Nanobody substitutions against a homeobox-leucine zipper protein

The target was a homeobox-leucine zipper protein from malvids, possibly just one domain of it.

Target sequence: MEKKKRLTSEQLDSLESSFQEEIKLDPDRKMKLARELGLQPRQVAVWFQNRRARWKAKQLERLYDSLKLEFDAVSREKQKLQDEVS

Starting nanobody, numbered sequentially along the chain: QVQLVESGGGLAKPGGSLRLSCVATGTVFGLNILGWYRQAPGKDRELVAEIESFGDTNYADSVKGRFTISRDDAKNAVYLQMSDLKSEDTAVYYCNIFADDPEDPPLTLYDYWGQGTRVTVSS

Predicted structure:
């Protein structure tokens, strides 16, 4: 069991800004961020892994919402056409 | 509490192969980085290989092309396939998990270590 470590709000803000520019973390960028923020490279890596997971979950939610809107619209048109035929 | 149990170490000849296994017991939550480190007598512990939850890997230059790290999350296991072994690979190999605190992520990070498994490569 190692010690607990907390990231400062400045470190978190910098990581978030960096993520907004690019969600993928190549090795050079990882090392640069670690050096700039006074973190170990693996701390940067784990933070990005979790942030990417949250980003991906949000993209799937947006896709679901978009498909549901389209389905509802097609369903209404289908019902309208069925009513016109009968 | 997380406990790490390494196995698969032993004696090998140059050019030979070994497969190290590490199984985690206890609860490991959240995304993590699984790794193998090694420490030769009189030297500092060094990274050998690591693998992220999404499968991205990183290897020390000295083992690239010879060692392969893999993970099996269903078994809570990480493996190191070692091929083309050299005497310079002689060391105690340690399993490592670097993880979020599931109650306070991403603010709190934990570092778990195994007890080590000895690998000896000699002619």
């Amino acid at each position: 069991m190692e010690k607990k470590k907390r990231l400062t709000s400045e470190q978190l803000d910098s990581l978030e800004s960096s993520f907004q520019e690019e969600i993928k973390l190549d090795p050079d960028r990882k090392m640069k961020l670690a050096r700039e923020l006074g973190l170990q490279p693996r701390q940067v890596a784990v933070w990005f892994q979790n942030r990417r997971a949250r980003w991906k979950a949000k993209q799937l939610e947006r896709l679901y919402d978009s498909l549901k809107l389209e389905f509802d619209a097609v369903s209404r048109e289908k019902q309208k056409l069925q009513d016109e035929v009968s | 509490q997380v406990q790490l149990v390494e196995s698969g170490g032993g004696l090998a000849k140059p050019g030979g192969s070994l497969r190290l296994s590490c199984v985690a017991t206890g609860t490991v939550f959240g995304l993590n980085i699984l790794g193998w480190y090694r420490q030769a007598p009189g030297k500092d512990r060094e990274l050998v290989a690591e693998i992220e939850s999404f499968g991205d890997t990183n290897y020390a230059d000295s083992v690239k092309g010879r060692f392969t790290i893999s993970r099996d999350d269903a078994k809570n296991a990480v493996y190191l396939q070692m091929s083309d072994l050299k005497s310079e690979d002689t060391a105690v190999y340690y399993c490592n998990i670097f993880a979020d605190d599931p109650e306070d992520p991403p603010l709190t990070l934990y570092d778990y270590w195994g007890q080590g498994t000895r690998v000896t490569v000699s002619s």

Every structure and outcome here was a computational prediction, and none came from an assay.

We began with Y110T in the binder's CDR3. The starting design had no reliable pose, so we could not say what the tyrosine touched. In silico, Y110T raised affinity sharply, and it became the working design. The threonine only grazed target K4, so the benefit may have come from removing a bulky ring that hindered docking.

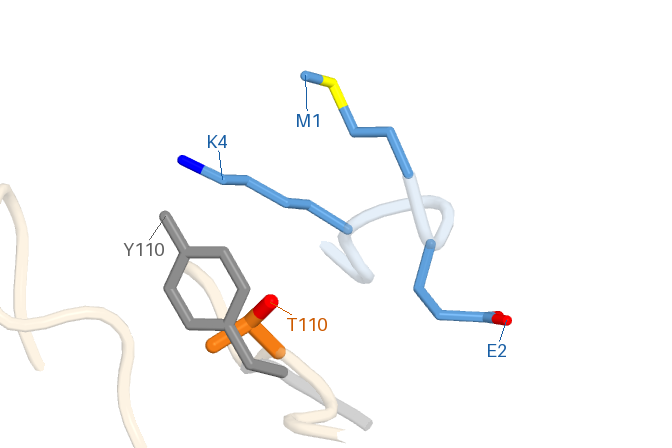
Y110T beside target M1, E2 and K4, with the old side chain in gray, the new one in orange and target residues in blue. Dashes in these pictures mark polar contacts in a single prediction; the description keeps to bonds found in a majority of the models.

Next came P106F, also in CDR3, where the proline brushed target L7, L12 and W47. With this substitution in place, the binder was predicted to hold the target more loosely, and we kept proline. The phenylalanine lay against target N50 and R54, but those contacts perhaps could not repay the loss of proline's backbone rigidity.

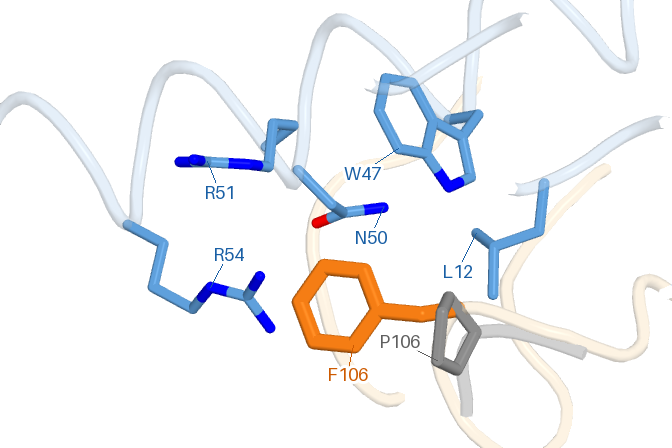
P106F with target L12, W47, N50, R51 and R54.

In round three, F98I replaced a CDR3 ring that rested on target K5, R42, Q43 and V46. The binder with F98I was predicted to outbind the working design, and took its place. Isoleucine kept all but K5. Elsewhere, binder I33 traded target R42 for A45, E50 replaced E52 as the salt-bridge partner of target K30, and T108 met target R6, although L31 lost a backbone hydrogen bond to target N50. The smaller side chain probably let the interface settle differently.

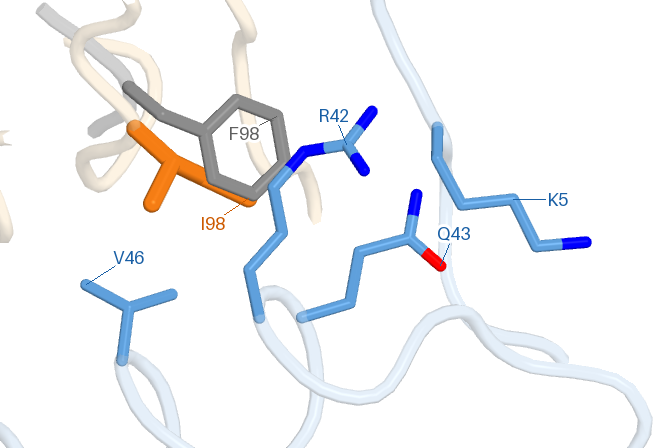
F98I with target K5, R42, Q43 and V46.

Then came T108V, at a CDR3 threonine lying against target K4 and R6. The variant's predicted binding fell short of the working design's, so threonine stayed. Valine touched the same residues, while binder L109 gained contact with target L7 and D101 stopped packing against target K4. Since the two side chains are similar in shape, the hydroxyl may have suited these charged neighbors better than a methyl.

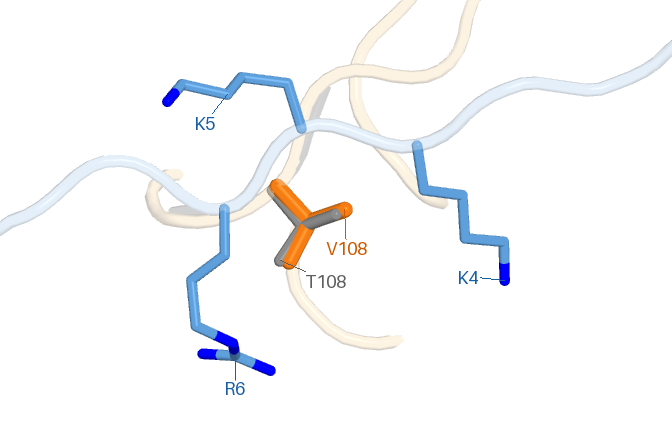
T108V with target K4, K5 and R6.

Over in CDR1, I33V shortened a side chain that sat on target A45 and V46. Should the binder carry I33V, the prediction ran, its affinity would fall, so we kept isoleucine. Valine reached the same pair, presumably filling the space less well. Binder L31 and Y37 gained hydrogen bonds to target N50 and R42, respectively, but D100 lost its bond to N50.

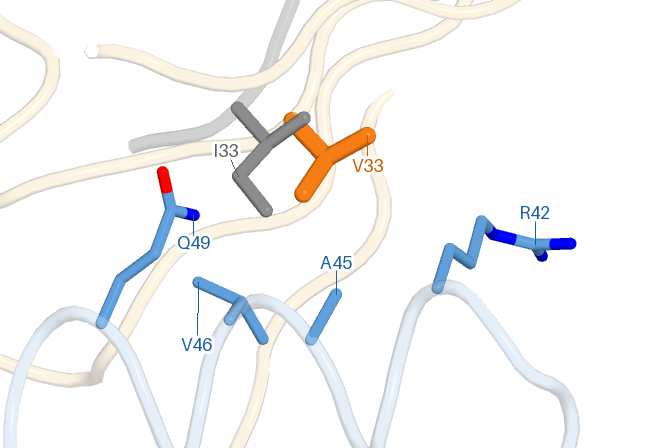
I33V with target R42, A45, V46 and Q49.

Back in CDR3, we tried L107V. The leucine leaned on target R6 and L12 and made a backbone-to-backbone hydrogen bond with target L7. L107V likely made the binder neither tighter nor looser, and leucine remained. Valine preserved all those interactions, which suggested that a shorter hydrophobic side chain was enough.

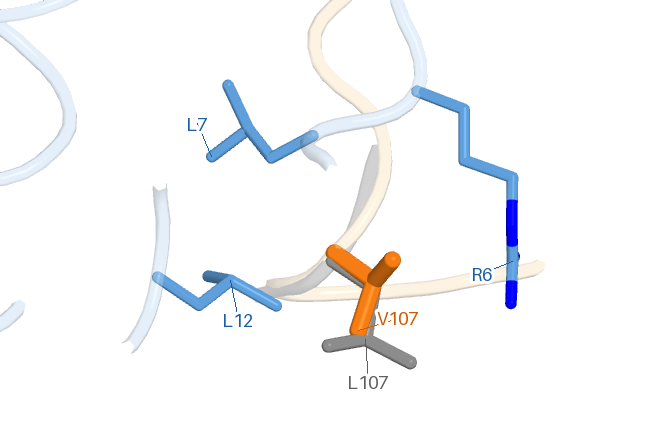
L107V with target R6, L7 and L12.

Round seven reversed a CDR3 charge with D101K. The aspartate packed against target K4 and formed a salt bridge with it, though it also lay near the negative E2. In silico, D101K lowered affinity steeply, and it was dropped. Lysine put a positive charge beside K4, probably turning attraction into repulsion. Binder D104 also lost its salt bridge to target R6, and D100 its hydrogen bond to target N50.

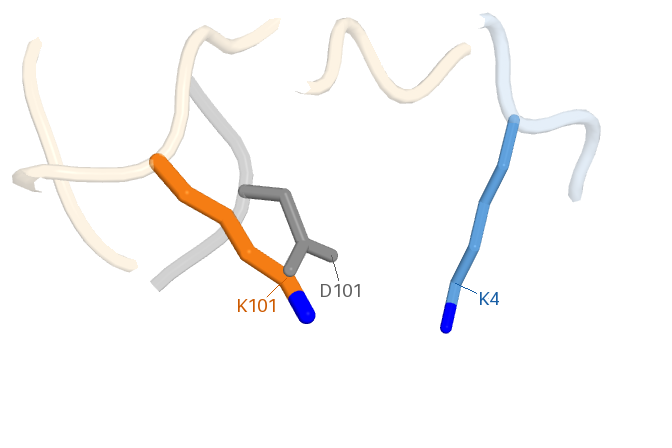
D101K beside target K4.

With P106S we returned to the proline, which by now rested on target R54. Once serine was in, the modelled binder bound more loosely, so proline stayed. Serine formed a hydrogen bond to R54, while binder D100 lost its own to target N50. As with phenylalanine, a new contact apparently did not make up for a more flexible loop.

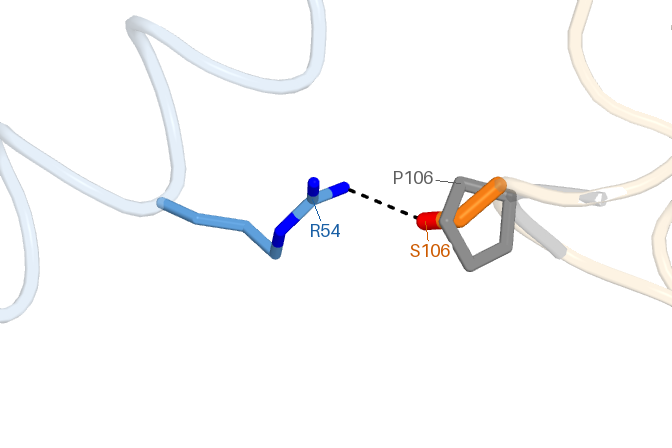
P106S beside target R54.

Y112R came next, at a CDR3 tyrosine that lay against target E2. The binder with Y112R was computed to underperform the working design badly, and we set it aside. Arginine kept that contact and added a salt bridge to E2. However, binder W113 lost its backbone hydrogen bond with target M1, and T110 came away from target K4. The ring may have helped hold this stretch against the start of the target chain.

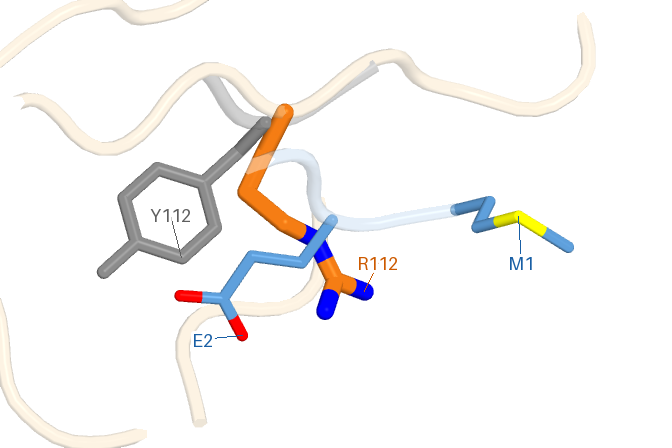
Y112R with target M1 and E2.

Round ten was T110E, where the threonine now touched both target E2 and K4. Predicted binding for this variant was far below the working design's, and threonine was retained. Glutamate formed a salt bridge with K4 but left E2, while binder D101 and T108 lost their packing on target K4 and R6, respectively. Together with the original tyrosine, this suggested a site with little tolerance for larger side chains.

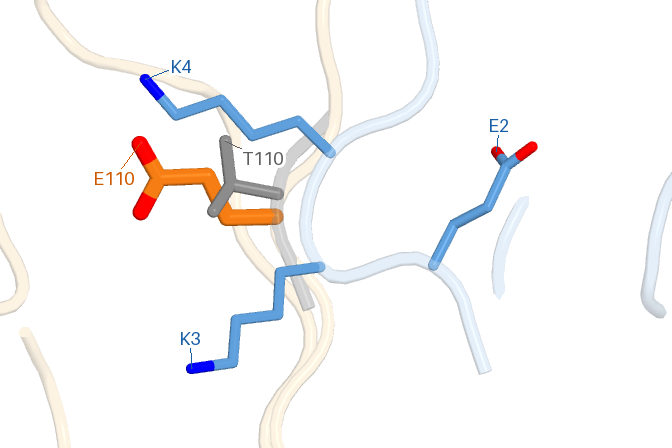
T110E with target E2, K3 and K4.

In CDR2 we tried S53A, at a serine whose backbone was hydrogen-bonded to target Q49. Were the binder to carry S53A, its affinity was expected to rise, and this became the working design. Alanine kept the same bond and nothing else shifted, so the contacts did not explain the gain.

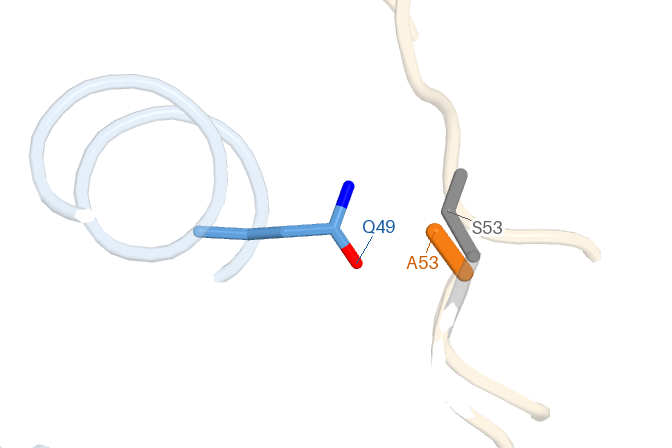
S53A beside target Q49.

L107G then removed the side chain that lay on target R6 and L12, at the position whose backbone paired with target L7. It likely made for a looser binder than the working design, and was not kept. The backbone bond survived, but the packing vanished, and the salt bridge to target K4 passed from binder D101 to D104. Since valine had been tolerated, the position seemed to need some hydrophobic bulk.

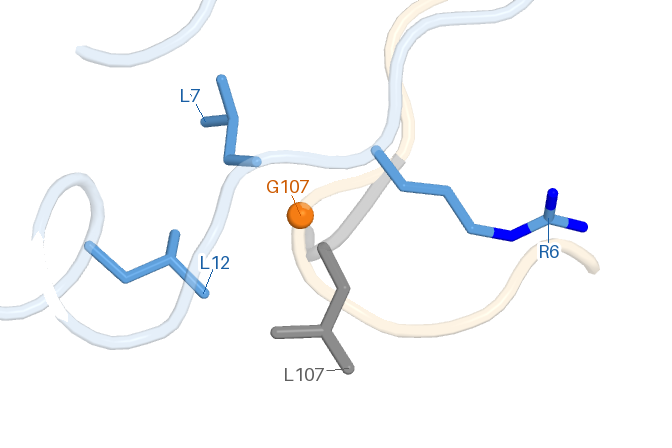
L107G with target R6, L7 and L12.

Round thirteen, D100L, changed the CDR3 aspartate that was hydrogen-bonded to target N50. In silico, it cut affinity sharply, so aspartate stayed. Leucine still touched N50, but its side chain could not form a hydrogen bond, probably leaving the asparagine's amide with a poor partner.

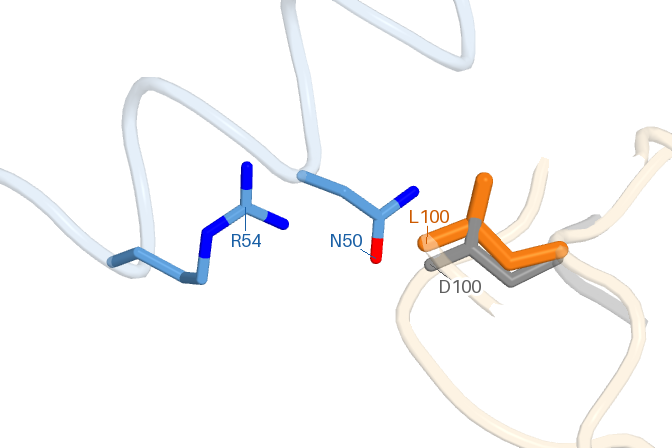
D100L with target N50 and R54.

We then revisited P106F, now with F98I and S53A present and the proline against target R54. With phenylalanine adopted, the binder was predicted to bind much more loosely, and proline again remained. The ring lay on target N50 and R54, as it had earlier. No other contact changed, consistent with a cost in loop shape.

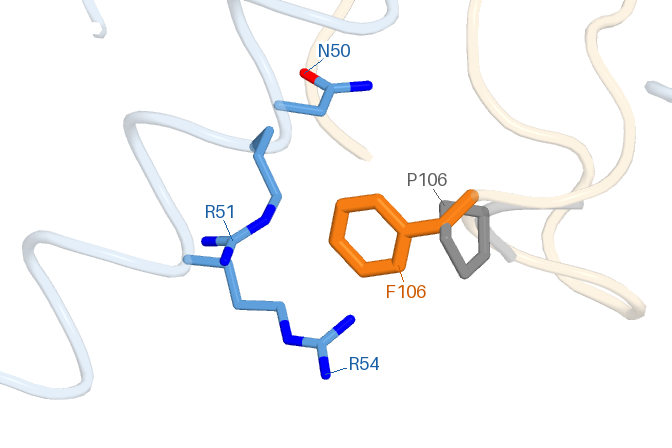
P106F with target N50, R51 and R54.

Next was D111W. This CDR3 aspartate paired its backbone with target K3 and formed a salt bridge with target R42. The binder with D111W was predicted to trail the working design by a wide margin, and was discarded. It had no dependable pose, so we could not read its contacts. Losing the charge, adding a large ring, or both may have disrupted docking.

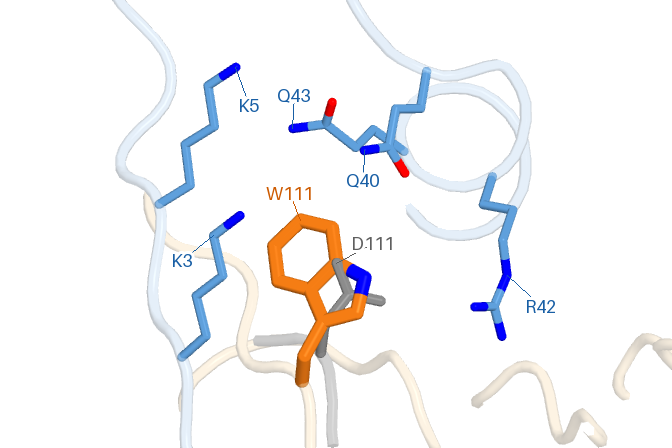
D111W with target K3, K5, Q40, R42 and Q43.

In CDR2, E52D shortened a glutamate that only skimmed target A45 and Q49. The variant's computed binding paralleled the working design's, and we kept glutamate. Aspartate just brushed Q49, and binder F54 came to rest on that residue too. Position 52 appeared too peripheral for the change in length to matter.

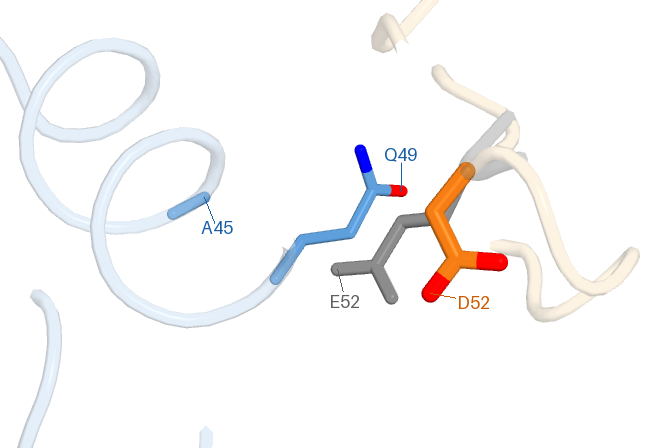
E52D with target A45 and Q49.

T108V also came up again, now with S53A present and the threonine still against target K4 and R6. If the binder carried it, affinity was expected to fall steeply, so threonine stayed. Valine made the same contacts and no others changed. The hydroxyl remained a plausible reason, though the contacts did not account for so large a loss.

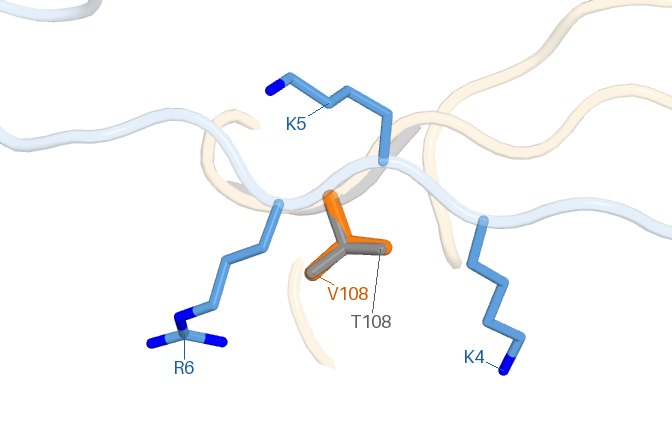
T108V with target K4, K5 and R6.

The best design overall carried Y110T, F98I and S53A. It had a confidently modelled interface and was predicted to bind far better than the start.

Final sequence: QVQLVESGGGLAKPGGSLRLSCVATGTVFGLNILGWYRQAPGKDRELVAEIEAFGDTNYADSVKGRFTISRDDAKNAVYLQMSDLKSEDTAVYYCNIIADDPEDPPLTLTDYWGQGTRVTVSS

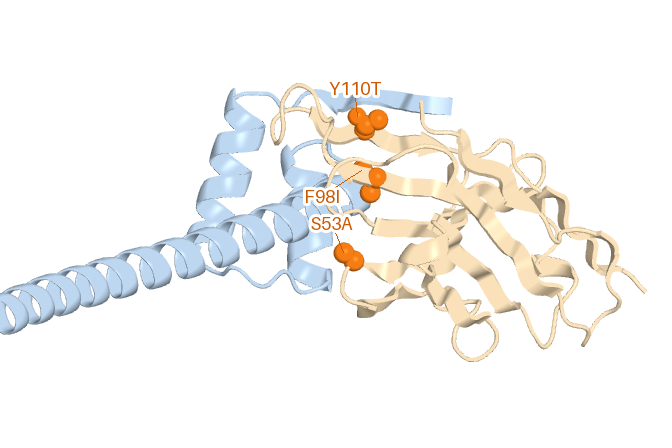
The whole final complex, with the target in pale blue, the binder in pale orange and side chains that differ from the start as orange spheres.

So what did this target want? The predictions favored a CDR3 laid along the start of the target chain, with binder L107, L109, D111 and framework W113 pairing backbone to backbone with target L7, K5, K3 and M1. Along that stretch they favored some hydrophobic bulk at binder 107, threonine at 108 and 110, tyrosine at 112, and a proline leading in at 106. Binder aspartates 101, 104 and 111 met the positive charges of target K4, R6 and R42.

On the target's helical surface, the predictions favored isoleucines at binder 33 and 98 around target V46, a hydrogen-bonding aspartate at 100 facing target N50, and alanine at 53 beside target Q49. They argued against a positive charge next to target K4, large rings at binder 98, 106, 110 or 111, and purely hydrophobic replacements at 100 or 108. Nor did they reward new salt bridges at 110 or 112, which came at the expense of neighboring contacts.